Editing an antibody Fv against a Mycoplasmoides acyl carrier protein homolog

The target is an acyl carrier protein homolog from Mycoplasmoides, or possibly one domain of it.

Target sequence: MQTHEILLKIKEIAKSKNFNLNLDEKTINQPLRELKIDSLDMFSIVVSLENEFGISFDDEKLMNLKNLADLVLEVKNLLAKKGV

Starting Fv: VH: QVQLVQSGGEVKKPGASVKVSCKASGYGSTRLLISWVRQAPGQGLEWMGWILLIFGATNYEQKFQGRVTMTTDTSTGTAYMELRSLTSDDTAVYYCARGHQDAPIGRPTHAMDVWGQGTTVTVSS VL: DIQLTQSPDSLAVSLGERATINCKSSQSLYDSRYNRNSLAWYQQKPGQPPKLLIYWASERLSGVPDRFSGSGSGTDFTLTISSLQAEDVAVYYCQQYATNNITFGGGTKVDIK

The site is mostly helical. It combines nonpolar side chains (Leu40, Met42, Phe43, Val47, Leu62, Met63) with acidic ones (Asp38, Asp41, Glu50, Asp59) and neutral polar ones (Asn18, Ser39, Ser44, Ser48, Asn51). Every structure and outcome here is a computational prediction, and none comes from an assay.

Binder residues carry H: or L: for the heavy or light chain and are numbered sequentially along each chain. Residues without a prefix belong to the target. Each variant is made from, and compared with, the best design so far, called the parent.

1. What is the expected outcome of changing H:leucine 33 to tyrosine, H:alanine 57 to histidine and H:glycine 106 to glutamine together? Binding is likely impaired, and the starting design remains the parent. In the parent, H:Leu33 in CDR-H1 rests against Leu40, H:Ala57 in CDR-H2 grazes Ser39, and H:Gly106 in CDR-H3 grazes Ser44. The variant cannot be placed reliably on the target, so its contacts are unknown. Each edit adds bulk, which may crowd the interface, but none can be singled out.

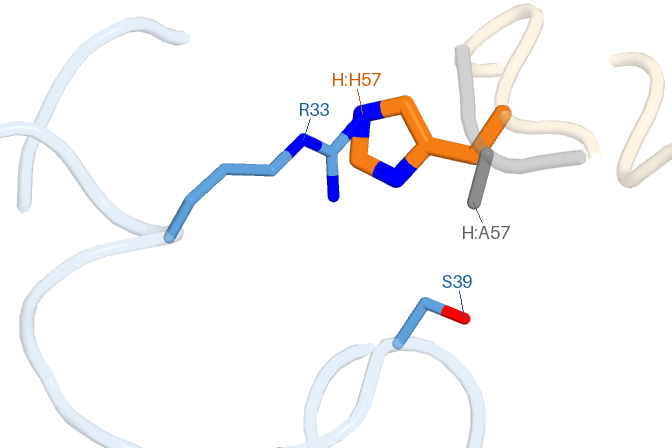
H:alanine 57 to histidine is shown near Arg33 and Ser39, with the variant laid onto the parent's pose, the old side chain gray, the new one orange and target residues blue. Throughout, dashed lines are the polar contacts of just the one model drawn; the text follows the consensus of the predictions, so the two can differ.

2. What does H:glycine 106 to alanine do to predicted affinity? Nothing meaningful, and the parent stays. Where glycine only brushes Ser44, alanine forms a backbone hydrogen bond to it and leans against Val47. There is apparently room for a side chain here, but a methyl group seems to add too little to matter.

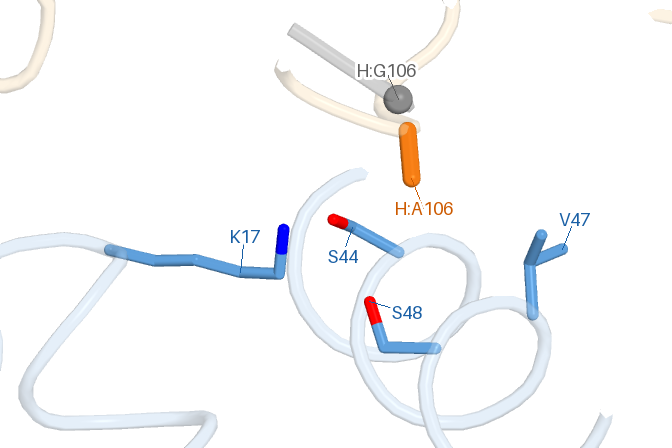
H:glycine 106 to alanine is shown with Lys17, Ser44, Val47 and Ser48.

3. Does H:phenylalanine 55 to leucine favour or disfavour binding in the model? It does neither, so the edit is not kept. Leucine sits against Met42 and Phe43, just as the phenylalanine in CDR-H2 does. Elsewhere, H:Leu52 reaches Phe43 and L:Asn100 gains a hydrogen bond to Asp38. This patch seems content with a sizeable nonpolar side chain, aromatic or not.

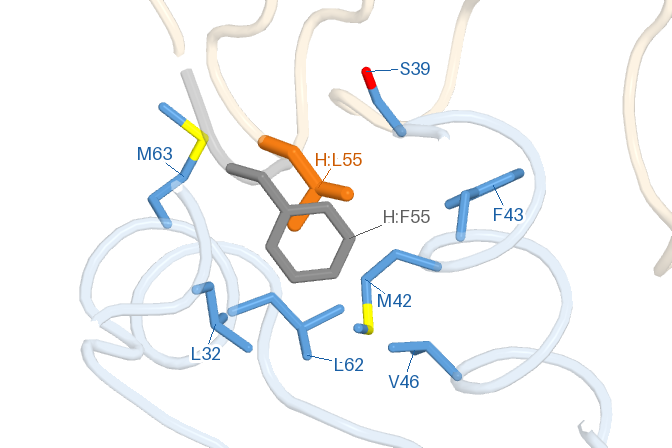
H:phenylalanine 55 to leucine is shown among Met42, Phe43, Leu62 and Met63.

4. Would H:glycine 106 to glutamate hurt the binder's predicted grip? No, it would improve it, and this variant becomes the parent. Like alanine, glutamate bonds to Ser44 through the backbone and touches Val47. It also lies along Ser48 and hydrogen-bonds to Ser48 and Asn51, whose hydroxyl and amide suit a carboxylate. That extra polar reach is the likely source of the gain. The bond from L:Asn100 to Asp38 appears too, but it came without an overall benefit in variant 3.

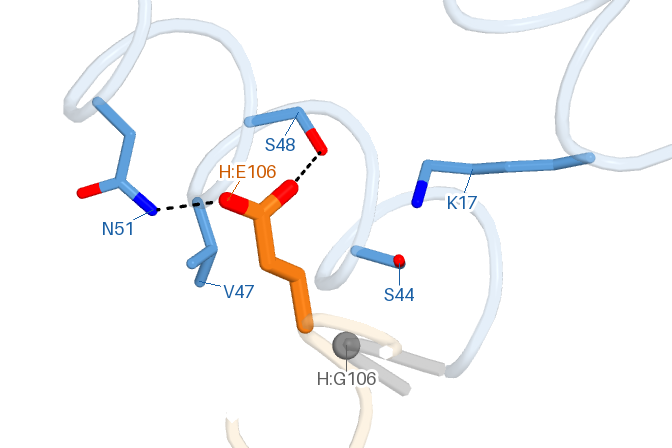
H:glycine 106 to glutamate is shown with Ser44, Val47, Ser48 and Asn51.

5. Where does H:alanine 57 to aspartate stand relative to the parent in predicted binding? Ahead of it, so the edit is carried forward alongside H:Glu106. Alanine makes only glancing contact with Ser39, whereas aspartate nestles against it and forms a hydrogen bond. A short acceptor probably suits this serine because it can meet the hydroxyl without adding much bulk.

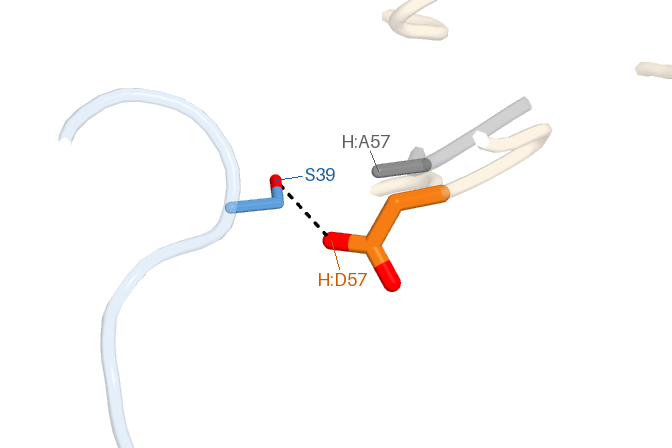
H:alanine 57 to aspartate is shown beside Ser39.

6. Is modelled binding worse or better with H:arginine 107 to isoleucine? Far worse, and the parent stays. The arginine in CDR-H3 lies across Leu40 and Ser44 and forms a salt bridge with Asp41. Isoleucine gives these up and touches Lys17 instead. Next door, H:Glu106 loses its packing against Val47 and Ser48, and H:Arg31 fits less closely against Asp59. New contacts from H:Leu52 to Phe43 and from L:Arg33 to Asn18 do not compensate. A short, branched, uncharged residue appears both to leave Asp41 without a key partner and to unsettle the loop.

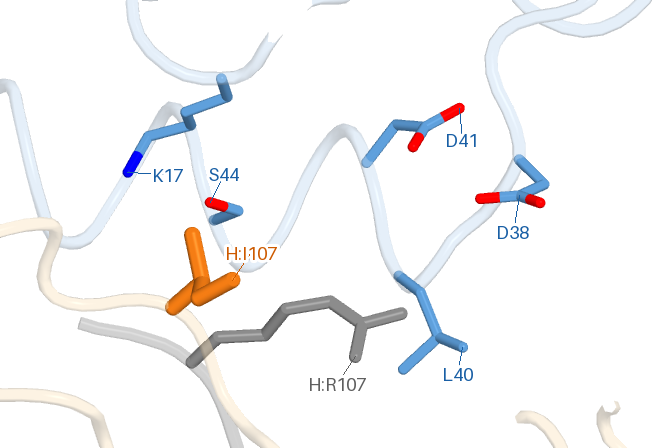
H:arginine 107 to isoleucine is shown with Lys17, Asp38, Leu40, Asp41 and Ser44.

7. What outcome is expected from H:arginine 31 to serine? Binding is likely to be severely impaired, so arginine is retained. From CDR-H1, H:Arg31 lies against Phe43 and Asp59, forms salt bridges with Glu50 and Asp59, and hydrogen-bonds to the backbone of Phe57. With serine, no dependable binding arrangement emerges. Serine has neither the length nor the charge for these roles, which suggests that the arginine anchors this side of the interface.

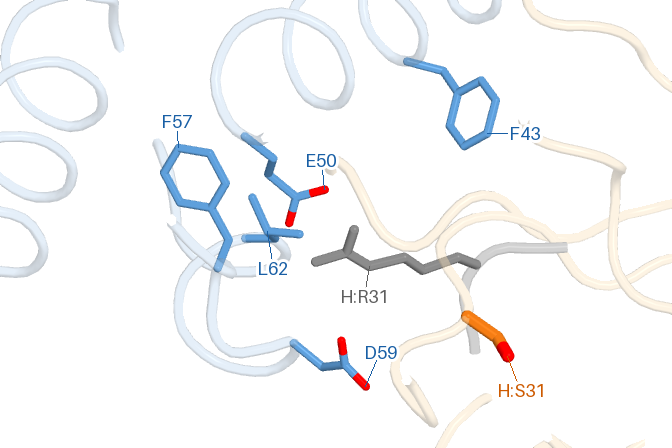
H:arginine 31 to serine is shown with Phe43, Glu50, Phe57 and Asp59.

8. What does H:arginine 107 to lysine do to computed affinity? It lowers it, and the parent is unchanged. Lysine keeps the packing against Leu40 and Ser44 and the salt bridge with Asp41, so the contacts do not explain the drop. Arginine's broad, flat guanidinium group may engage a carboxylate better than lysine's amine does. Positive charge alone seems insufficient here.

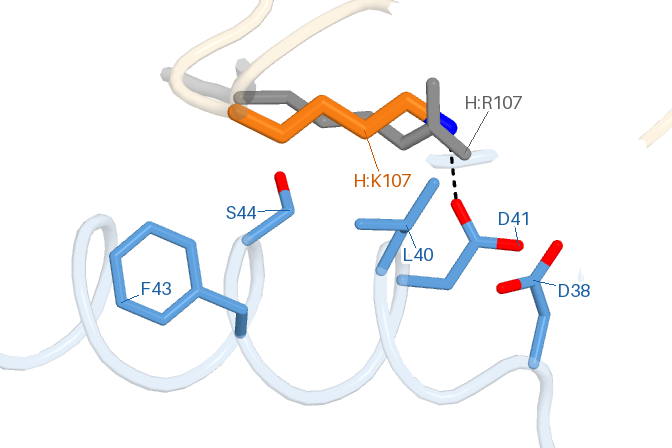
H:arginine 107 to lysine is shown with Asp38, Leu40, Asp41 and Ser44.

9. Do H:leucine 52 to phenylalanine, H:glutamine 101 to phenylalanine and L:asparagine 100 to lysine together favour or disfavour binding? They are predicted to favour it, and all three pass into the new parent. In CDR-H2, H:Phe52 keeps leucine's contacts with Ser39 and Leu40 and extends to Phe43. In CDR-H3, H:Phe101 settles against Phe43 and Val47, where glutamine had no lasting contact. In CDR-L3, L:Asn100 skims Asp38 and Leu40, while its replacement makes no consistent contact.

Nearby, H:Ile105 gains a backbone hydrogen bond to Ser44, H:Arg107 adds a salt bridge with Asp38, and H:Pro108 reaches Leu40, although H:Asp57 fits less snugly against Ser39. Fuller burial of the nonpolar surface around Phe43 is a plausible explanation, but the credit cannot be divided among the edits.

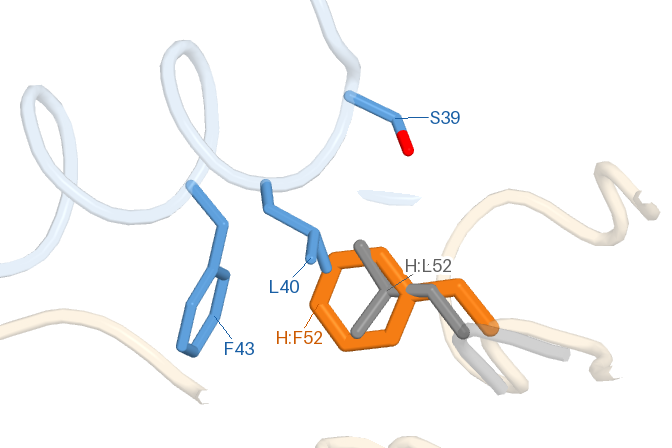
H:leucine 52 to phenylalanine is shown with Ser39, Leu40 and Phe43.

10. Would H:proline 108 to leucine, L:tyrosine 34 to phenylalanine and L:asparagine 35 to glutamine together hurt the grip? No, predicted binding holds steady, and the parent stays. Leucine covers Leu40 and Phe43 as the CDR-H3 proline does. In CDR-L1, the faint contact of L:Tyr34 with Asp41 disappears, and neither residue at L:35 engages the target. H:Phe55 leaves Phe43, H:Ile105 loses its bond to Ser44, and H:Arg107 loses its bridge to Asp38. These contacts may be of minor importance, or their loss may be offset by something the contacts do not show.

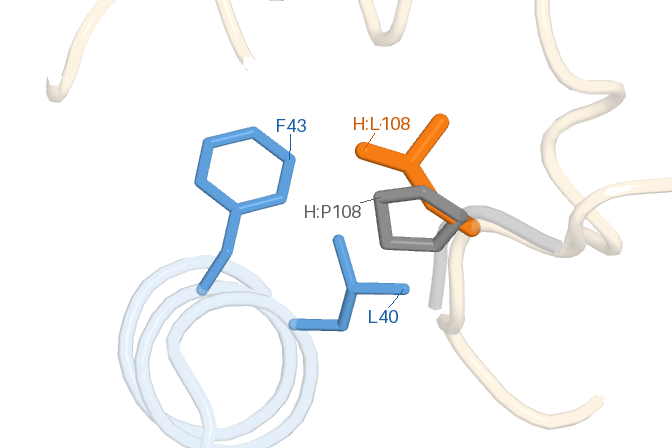
H:proline 108 to leucine is shown with Leu40 and Phe43.

11. Where does H:arginine 107 to isoleucine stand when made in the present parent? Behind it in predicted binding, so the edit is dropped. Here arginine bridges to Asp38 and Asp41 and lies against Leu40 and Ser44, while isoleucine merely grazes Ser44. H:Glu106 gains a backbone hydrogen bond to Lys17, but contacts are lost between H:Ile105 and Ser44, H:Pro108 and Phe43, and H:Arg31 and Asp59. As in variant 6, the cost seems to spread beyond the missing charge.

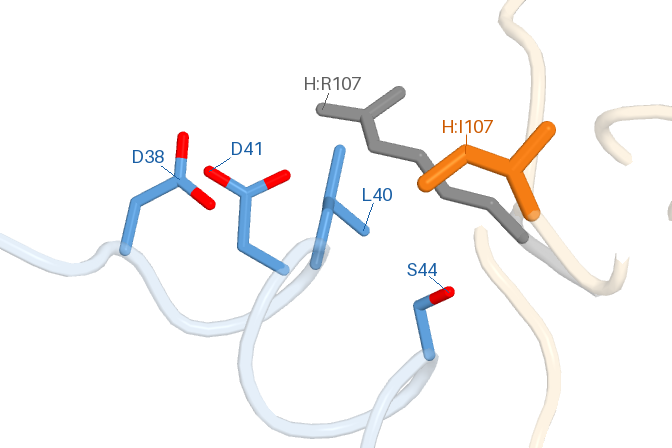
H:arginine 107 to isoleucine is shown with Asp38, Leu40, Asp41 and Ser44.

12. Is predicted binding worse or better with H:glycine 28 to serine? Neither, and glycine is retained. This CDR-H1 position makes no persistent contact with the target as either residue, so the added hydroxyl presumably has nothing to act on.

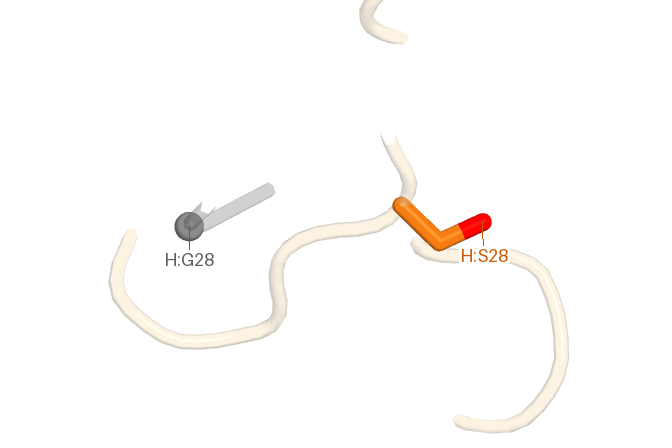
H:glycine 28 to serine is shown with the parent laid onto the variant's pose and no target residue close enough to draw.

13. What is the expected outcome of H:threonine 30 to valine, H:leucine 33 to phenylalanine and H:histidine 110 to leucine together? Binding is likely impaired, and none of the edits is kept. In CDR-H1, valine still touches Asp59 but lacks the hydroxyl for threonine's hydrogen bond, and H:Phe33 adds Ser39 to leucine's contact with Leu40. In CDR-H3, H:Leu110 meets Leu40 as histidine does.

The neighbours shift as well. H:Phe52 leaves Leu40, H:Phe55 trades Phe43 for Leu62 and Met63, H:Arg31 loosens against Asp59, and H:Glu106 draws closer to Asn51. The lost hydrogen bond or crowding by the new ring could be responsible. Variant 1 also has an aromatic residue at H:33, but neither variant isolates it.

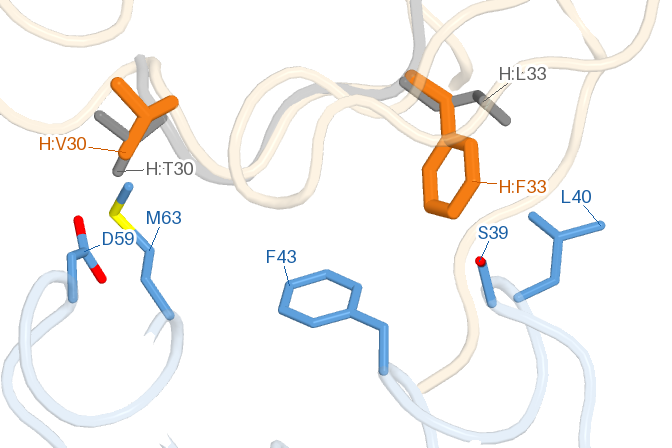
H:leucine 33 to phenylalanine and H:threonine 30 to valine are shown with Ser39, Leu40, Phe43 and Asp59.

14. What does H:arginine 107 to leucine do to predicted affinity? It lowers it sharply, and the parent stays. Leucine keeps the contact with Leu40 but loses Ser44 and the salt bridges to Asp38 and Asp41. H:Asp57 moves back against Ser39, while H:His110 slips off Leu40 and L:Arg33 loses its backbone hydrogen bond to Asn18 and its bridge to Asp41. Together with the isoleucine and lysine results, this suggests that the position needs arginine's combination of length, charge and shape.

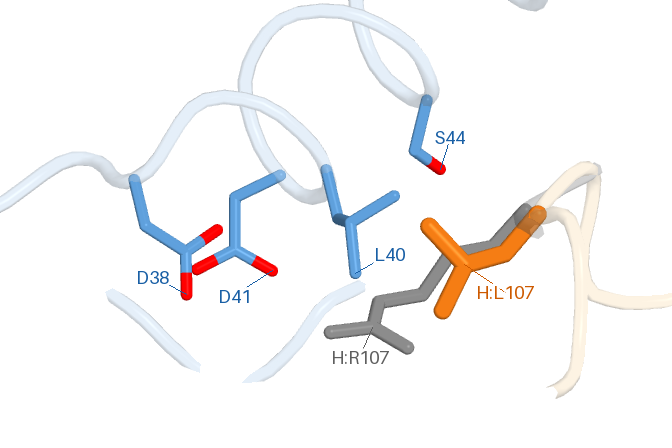
H:arginine 107 to leucine is shown with Asp38, Leu40, Asp41 and Ser44.

15. Does L:arginine 33 to aspartate favour or disfavour binding? In the model it does neither, so the parent is kept. The CDR-L1 arginine rests against Asn18, bonds to it through the backbone and forms a salt bridge with Asp41. Aspartate retains only a light touch on Asn18. The contacts do not explain why reversing the charge costs so little, though H:Arg107 may be partner enough for Asp41. A modelled salt bridge is not necessarily an important one.

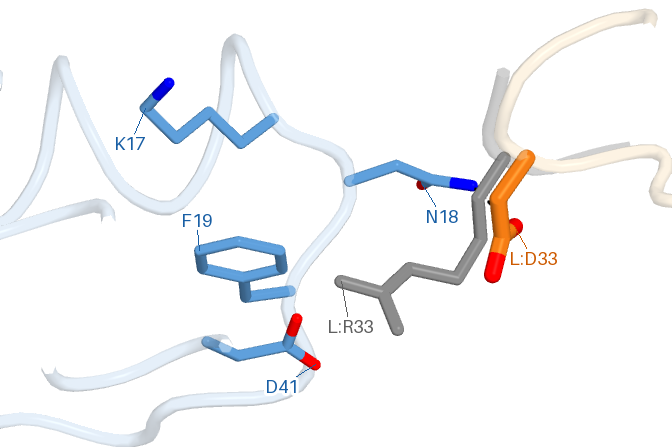
L:arginine 33 to aspartate is shown with Lys17, Asn18, Phe19 and Asp41.

The best design overall is variant 9, which carries H:Phe52, H:Asp57, H:Phe101, H:Glu106 and L:Lys100. It is predicted to bind far better than the starting Fv, and its interface is modelled with confidence.

Final Fv: VH: QVQLVQSGGEVKKPGASVKVSCKASGYGSTRLLISWVRQAPGQGLEWMGWIFLIFGDTNYEQKFQGRVTMTTDTSTGTAYMELRSLTSDDTAVYYCARGHFDAPIERPTHAMDVWGQGTTVTVSS VL: DIQLTQSPDSLAVSLGERATINCKSSQSLYDSRYNRNSLAWYQQKPGQPPKLLIYWASERLSGVPDRFSGSGSGTDFTLTISSLQAEDVAVYYCQQYATKNITFGGGTKVDIK

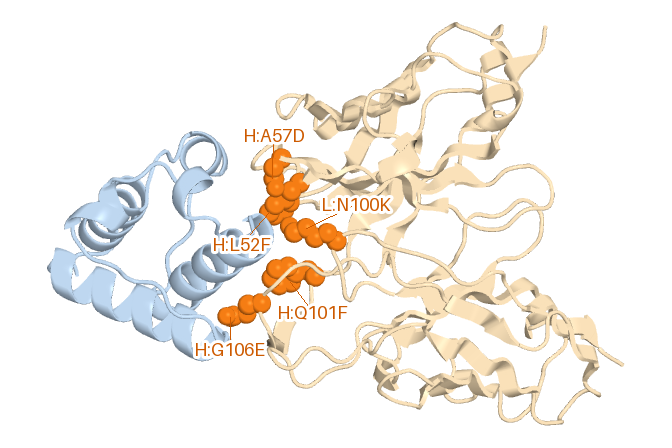
The whole final complex is shown with the target pale blue, the binder pale orange and the side chains that differ from the start as orange spheres.

The predictions favour a binder that covers the nonpolar patch of Leu40, Phe43 and Val47 and meets the flanking acids with heavy-chain arginines: H:Arg31 for Glu50 and Asp59, and H:Arg107 for Asp38 and Asp41. They also favour carboxylates facing the neutral polar residues, a short one at H:57 for Ser39 and a longer one at H:106 for Ser48 and Asn51. Phenylalanines at H:52 and H:101 fit over the patch, although their benefit is seen only together and with L:Lys100. Either phenylalanine or leucine serves at H:55, while H:28 and L:33 tolerate the edits tried.

The predictions argue most clearly against replacing H:Arg31 with a small polar residue, or H:Arg107 with a nonpolar one or even lysine. More tentatively, since these edits come only in combination, they favour avoiding an aromatic ring at H:33 and keeping the hydroxyl of H:Thr30 for Asp59.